Client: How does an antibody grip a site where greasy side chains lie among charged ones that are costly to take out of water? My target is a RelE/ParE family toxin from a Fastidiosibacteraceae type II toxin-antitoxin system.

Target: MYEVNLLPKAEKWLLNLSKPQLREMVLLIKRLEILGYELELPYSRPLKGTKEKVKELRCTKYGNRLYYIHHENKVYIGLLGGDKKSQTRDVAQADKVARKLKRGVIEYEKH

Starting Fv: VH: QVQLVQSGAEVKKPGASVKVSCKAFGYFNSPSNIHWVRQAPGQGLEWVGWILLLLGDTNYAQKFQGRVTMTRDTSISTAYMELSRLRSDDTAVYYCARSPISFRPLTIWGQGTMVTVSS VL: DIQMTQSPSSVSASVGDRVTIACRASESIYNNLNWYQQRPGKAPQLLIYAASNLQSGVPSRFSGSGSGTDFTLTINSLQPEDFATYYCQQGYRPPLTFGGGTKLEIK

Consultant: It must cover the hydrophobic patches while leaving the charges water or a partner. Every structure and binding effect here is a computed estimate that experiments would have to confirm. Numbering is sequential along each chain, and binder residues are marked heavy or light.

Client: Could light Asn32Phe, in CDR-L1, cost the binder some grip?

Consultant: Yes, the predicted grip loosens greatly. The asparagine has no steady target contact, yet with phenylalanine no reliable binding pose emerges. The contacts don't explain why. The start remains our working design, the one each round is compared with.

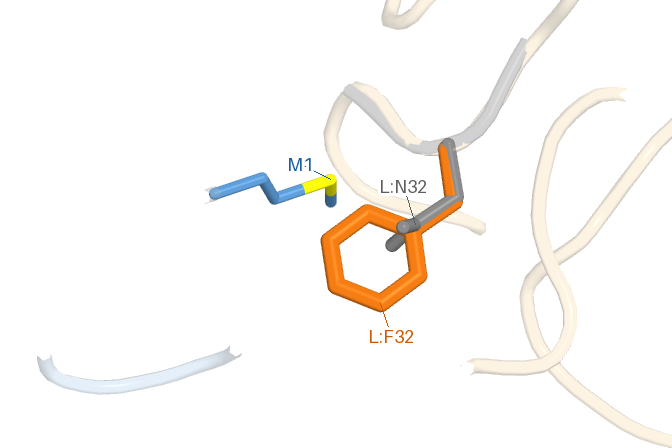
Light Asn32Phe is shown with target Met1, the old side chain gray, the new orange and the target blue. Each close-up shows one of several predicted models, with close polar atoms joined by dashes; the discussion ignores those that don't recur across predictions.

Client: Is heavy Leu55Phe, in CDR-H2, beneficial, detrimental or neutral?

Consultant: Strongly detrimental, by prediction. Leucine nestles against target Leu22, Arg23 and Val26, while the variant has no dependable placement. A rigid ring may fit this helical surface poorly.

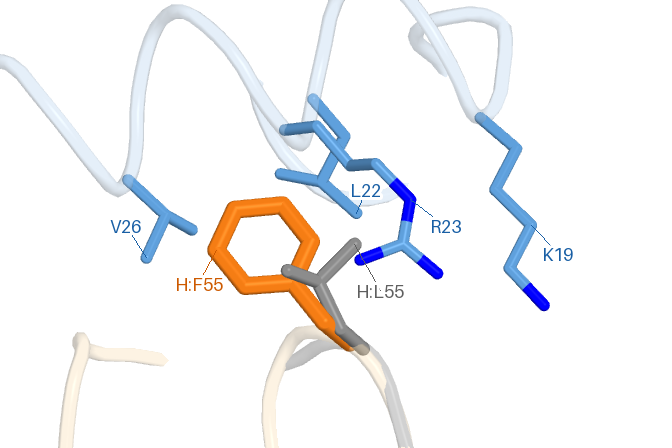
Heavy Leu55Phe is shown with target Lys19, Leu22, Arg23 and Val26.

Client: Does heavy Ser102Ala, in CDR-H3, retain less affinity than the working design?

Consultant: No, it is predicted to hold more, and is carried forward. Alanine gives up serine's side-chain hydrogen bond to target Glu33 but keeps the backbone one, and adds target Lys30 to its contacts with Glu33 and Ile34. Heavy Gln1 loses a backbone hydrogen bond to target Glu109. Perhaps the hydroxyl never repays the cost of shedding water.

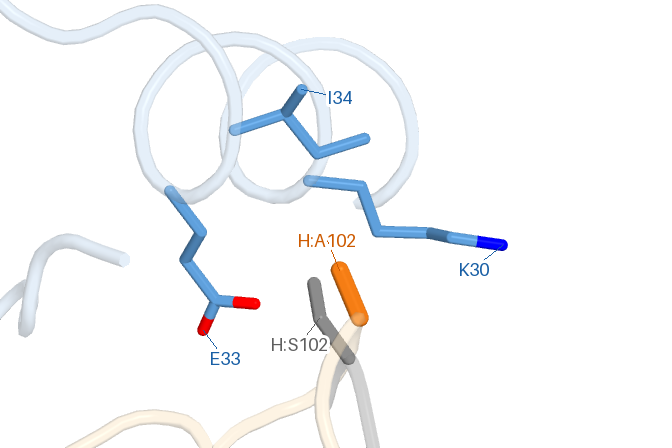
Heavy Ser102Ala is shown with target Lys30, Glu33 and Ile34.

Client: Could heavy Gly26Tyr in CDR-H1, with heavy Ile101Leu in CDR-H3, weaken the hold?

Consultant: Yes, the modelled hold weakens. Tyrosine leans on target Glu109, which glycine only grazes, and leucine adds packing against target Ile29 and Glu33. Heavy Pro100 gains target Met1, but heavy Leu55 loses target Val26, and heavy Ala102 packs less. Neither replacement can be blamed alone.

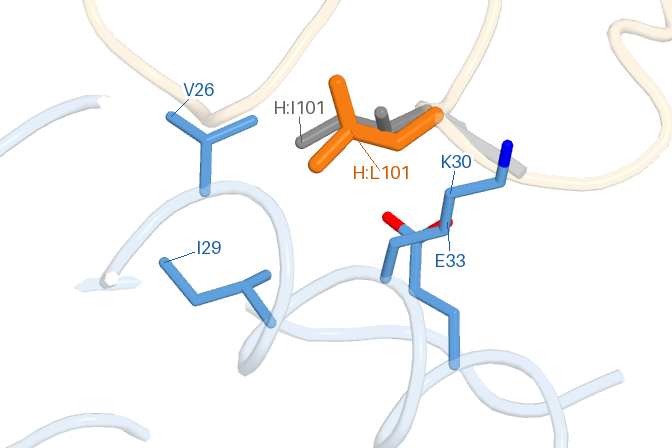
Heavy Ile101Leu is shown with target Val26, Ile29, Lys30 and Glu33.

Client: How would you label heavy Phe28Trp in CDR-H1, with heavy Pro105Gln in CDR-H3?

Consultant: Beneficial in the prediction, so both join the working design. Phenylalanine rests on target Tyr108 and proline on target Met1, whereas tryptophan only brushes target Glu11 and glutamine hardly reaches Met1. That doesn't explain the gain, and the credit can't be divided.

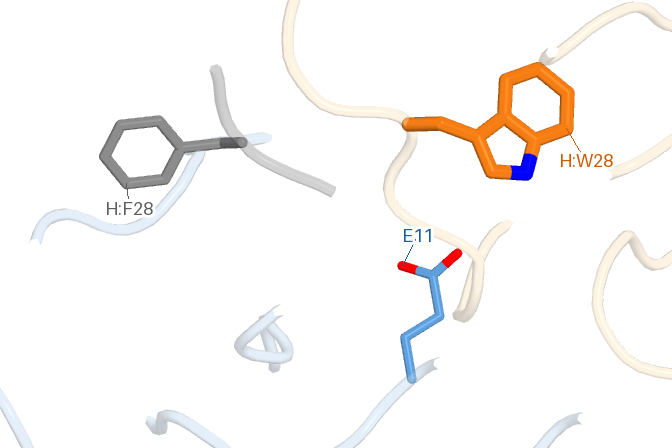
Heavy Phe28Trp is shown with target Glu11.

Client: Does heavy Asn29Asp, in CDR-H1, retain less affinity?

Consultant: Yes, far less is expected. Asparagine skims target Leu6, Glu11 and His111, while aspartate leaves the pose uncertain. Repulsion from Glu11 is a plausible cause.

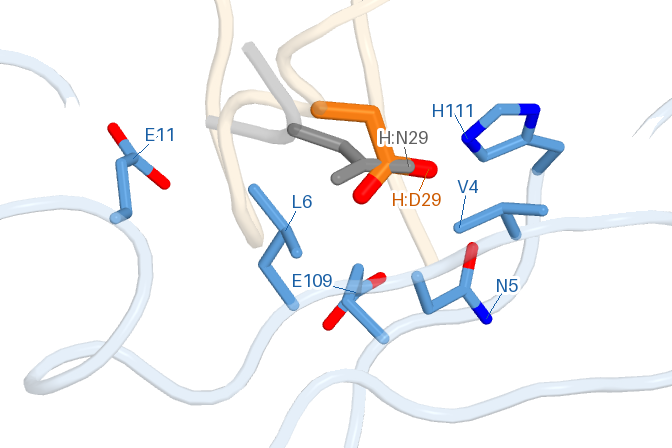
Heavy Asn29Asp is shown with target Leu6, Glu11, Glu109 and His111.

Client: Could heavy Phe103Glu, in CDR-H3, cost some grip?

Consultant: Yes, the computed grip loosens sharply. The ring covers target Met1, Glu33 and Ile34, and glutamate yields no convincing complex. It probably puts a charge on a greasy patch, beside another acid.

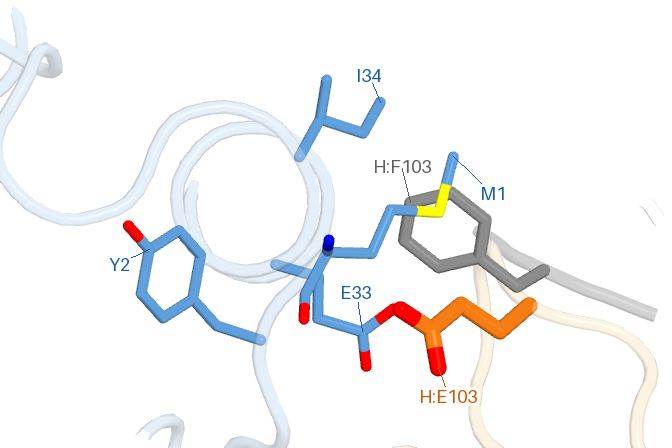
Heavy Phe103Glu is shown with target Met1, Tyr2, Glu33 and Ile34.

Client: Which label fits heavy Tyr27Glu, in CDR-H1?

Consultant: Severely detrimental, as modelled. Both residues lie against target Glu109, and glutamate even adds a backbone hydrogen bond to it. Losing the ring or bringing like charges together may outweigh that bond.

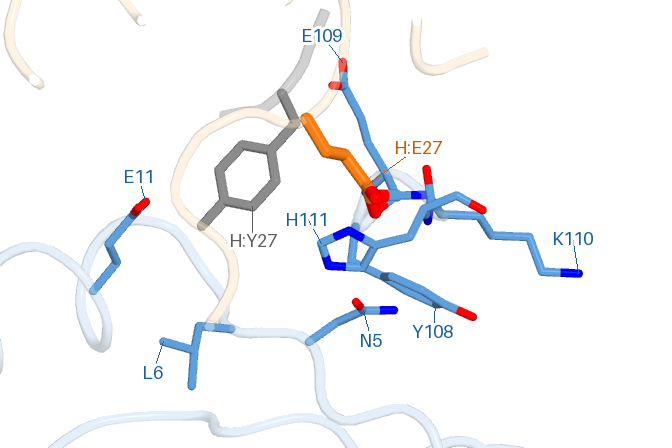
Heavy Tyr27Glu is shown with target Glu11, Tyr108, Glu109 and His111.

Client: Does heavy Phe103Ile keep less affinity than the working design?

Consultant: Yes, it is predicted to keep less. Isoleucine still meets target Met1 and Glu33 but misses Ile34, and light Tyr49 loses its contact with Met1. Being hydrophobic seems insufficient without the ring's reach.

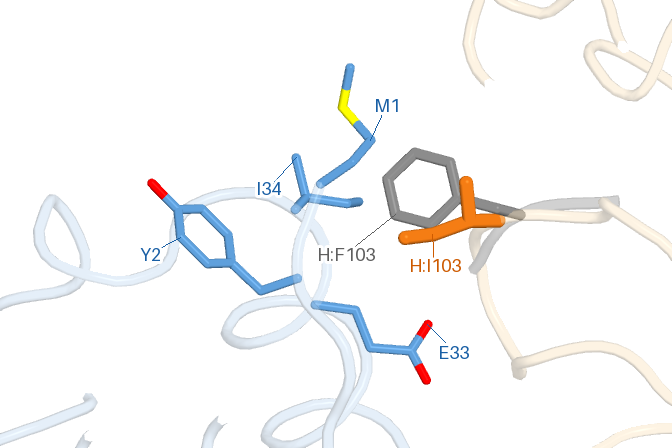
Heavy Phe103Ile is shown with target Met1, Tyr2, Glu33 and Ile34.

Client: Could heavy Pro100Leu, in CDR-H3, loosen the grip?

Consultant: No, the predicted grip tightens, and the replacement stays. Proline only grazes target Glu33, while leucine settles against target Met1, Glu3 and Glu33. Heavy Arg98 also gains a salt bridge to target Glu3. Leucine likely fills spare room, and removing proline may let the loop adjust.

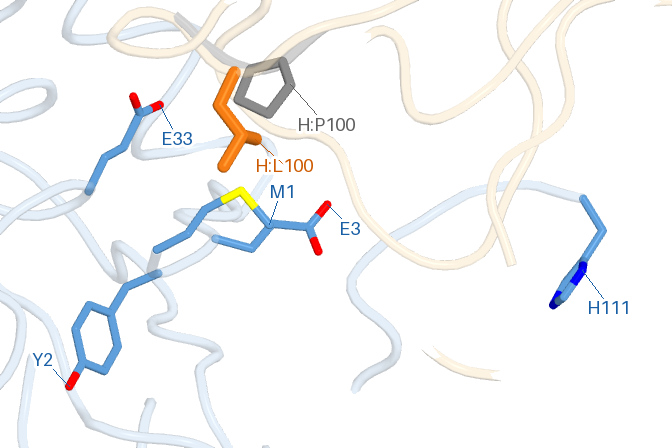
Heavy Pro100Leu is shown with target Met1, Glu3 and Glu33.

Client: Is heavy Leu52Trp, in CDR-H2, beneficial, detrimental or neutral?

Consultant: Highly detrimental, by computation. Tryptophan presses on target Val26, which leucine scarcely reaches, but heavy Ile101 loses Val26 and heavy Thr74 loses target Leu15. The bulk may push other contacts apart.

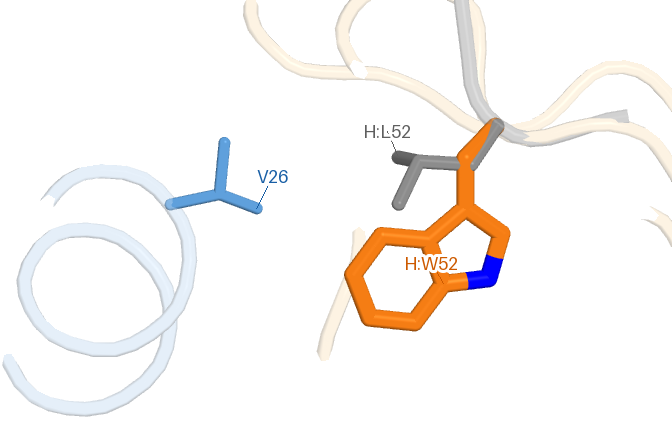
Heavy Leu52Trp is shown with target Val26.

Client: Does heavy Trp28Arg with heavy Asn29His retain less affinity?

Consultant: No, predicted affinity is about the same, so the working design stands. Arginine keeps tryptophan's contact with target Glu109 and trades target Asn5 for a salt bridge to Glu11. Histidine drops asparagine's faint contacts with target Val4 and Asn5. Gains and losses may cancel.

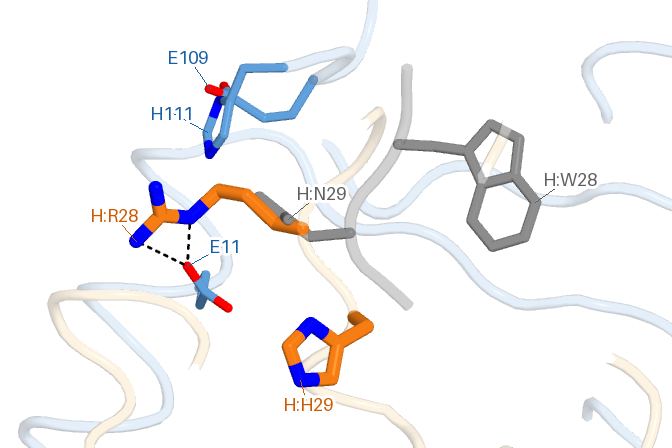
Heavy Trp28Arg and Asn29His are shown with target Glu11, Glu109 and His111.

Client: Could heavy Leu100His cost some grip?

Consultant: Yes, a great deal in the prediction. Leucine's fit against target Met1, Glu3 and Glu33 gives way to an unresolved pose. A polar ring probably suits the carbon-rich parts of those side chains less well.

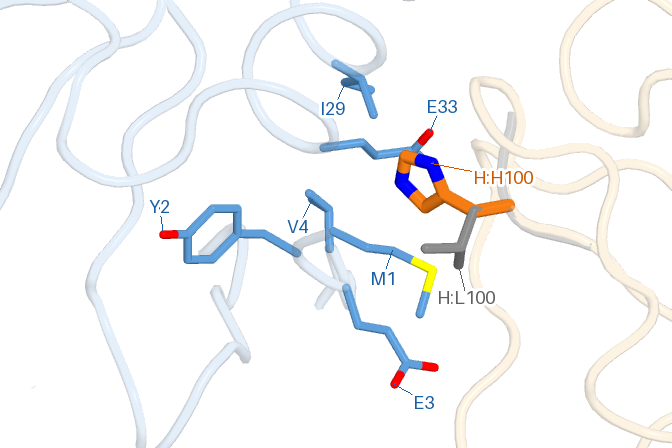
Heavy Leu100His is shown with target Met1, Glu3 and Glu33.

Client: What label does heavy Leu55Trp get?

Consultant: Strongly detrimental, as predicted. No trustworthy arrangement replaces leucine's seat on target Leu22, Arg23 and Val26. Together with the phenylalanine round, this suggests too little room for aromatics.

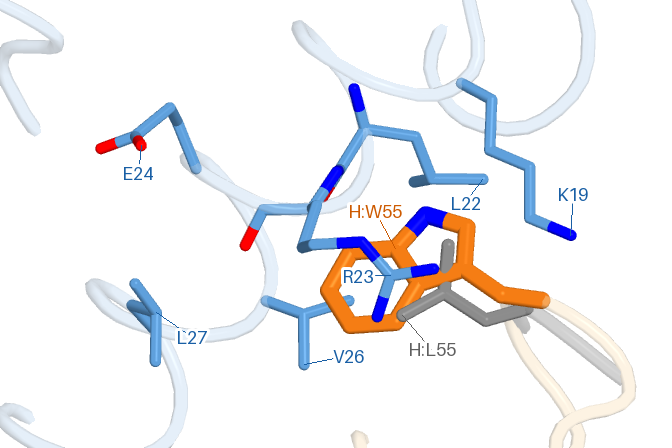
Heavy Leu55Trp is shown with target Leu22, Arg23 and Val26.

Client: Does heavy Ser30Leu, in CDR-H1, retain less affinity?

Consultant: No, computed affinity is about level, and serine stays. Serine brushes target Leu6, whereas leucine lies against target Glu11 and Leu15. Added contact need not bring a net gain.

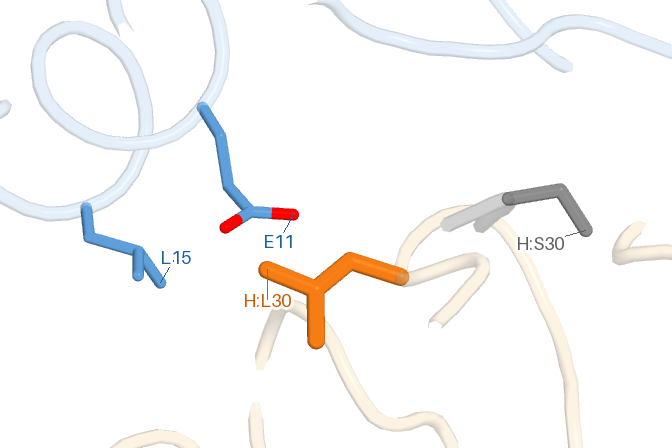
Heavy Ser30Leu is shown with target Glu11 and Leu15.

Client: Could heavy Phe103Val weaken the hold?

Consultant: Yes, the modelled hold weakens. Valine keeps target Met1 but loses Glu33 and Ile34, presumably being too short. Heavy Leu100 loses target Met1 and heavy Thr74 loses target Leu15. New contacts from heavy Tyr27 and Asn29 apparently don't compensate.

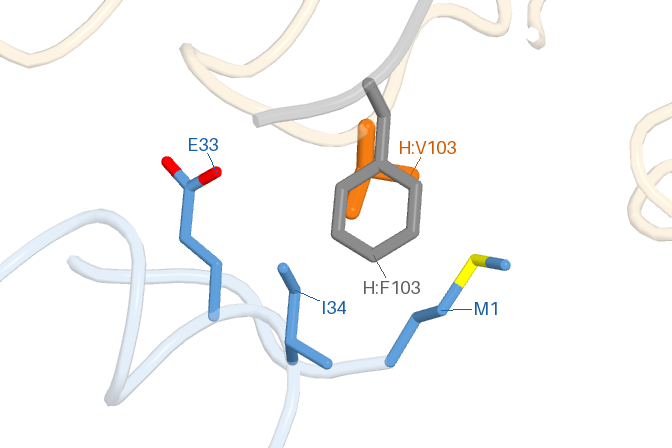
Heavy Phe103Val is shown with target Met1, Glu33 and Ile34.

Client: Which label suits heavy Ile101Tyr?

Consultant: Very detrimental, by prediction. Isoleucine sits against target Val26 and Lys30 with a backbone hydrogen bond to Glu33, while the variant cannot be placed reliably. Tyrosine may be too large to sit so near the helix.

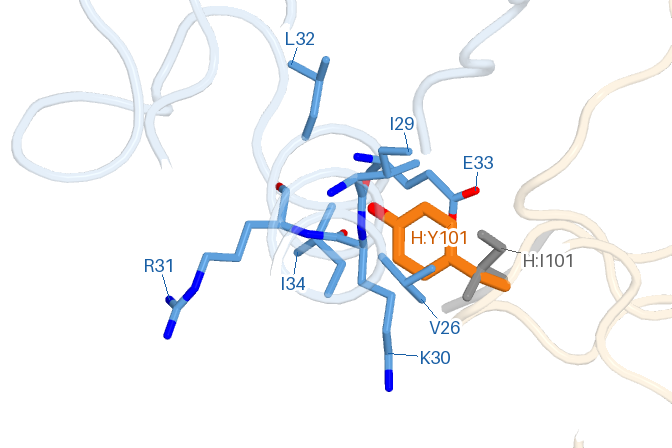
Heavy Ile101Tyr is shown with target Val26, Lys30 and Glu33.

Client: Does heavy Tyr27Lys, with heavy Leu54Met in CDR-H2, retain less affinity?

Consultant: Yes, less is predicted. Tyrosine now only skims target Tyr108, Glu109 and His111, while lysine lies against Glu109 with a backbone hydrogen bond. Methionine keeps target Val26 and adds Leu14, but heavy Thr74 loses target Leu15. That loss may matter, though neither replacement is isolated.

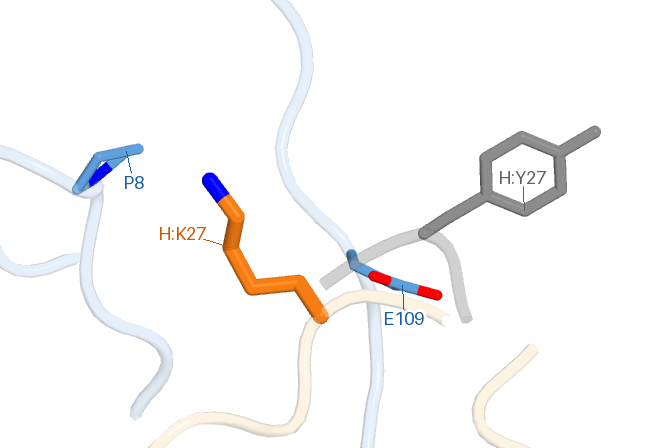
Heavy Tyr27Lys is shown with target Pro8 and Glu109.

Client: Which design ranks highest overall?

Consultant: The one carrying heavy Phe28Trp, Pro100Leu, Ser102Ala and Pro105Gln, which is predicted to bind far better than the start.

Its sequence: VH: QVQLVQSGAEVKKPGASVKVSCKAFGYWNSPSNIHWVRQAPGQGLEWVGWILLLLGDTNYAQKFQGRVTMTRDTSISTAYMELSRLRSDDTAVYYCARSLIAFRQLTIWGQGTMVTVSS VL: DIQMTQSPSSVSASVGDRVTIACRASESIYNNLNWYQQRPGKAPQLLIYAASNLQSGVPSRFSGSGSGTDFTLTINSLQPEDFATYYCQQGYRPPLTFGGGTKLEIK

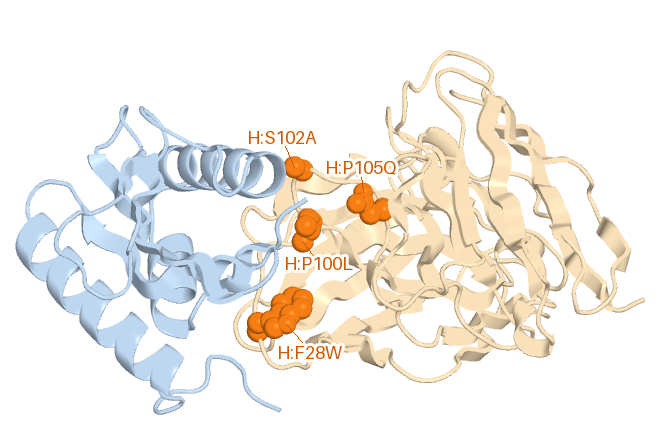
The whole complex shows the target in pale blue and the binder in pale orange, with side chains changed from the start as orange spheres.

Client: So what does this target want from a binder?

Consultant: The predictions favor a hydrophobic CDR-H3 sized to fit: leucine at heavy 100, isoleucine at 101, a small alanine at 102 and phenylalanine's ring at 103. Together they cover target Met1, Val26, Lys30, Glu33 and Ile34, with backbone hydrogen bonds to Glu33. Heavy Leu54 and Leu55 extend that aliphatic surface around target Val26.

Around this core, heavy Asp57 and Arg98 pair with target Arg23 and Glu3, while heavy Pro31, heavy Thr74 and light Tyr49 meet target Leu6, Leu15 and Met1 respectively. Heavy 28 and 30 appear more tolerant of change.

The predictions disfavor aromatic bulk at heavy 52, 55 and 101 or light 32, histidine at heavy 100, shorter side chains at heavy 103, and acids at heavy 27, 29 or 103, all three of which lie near target glutamates.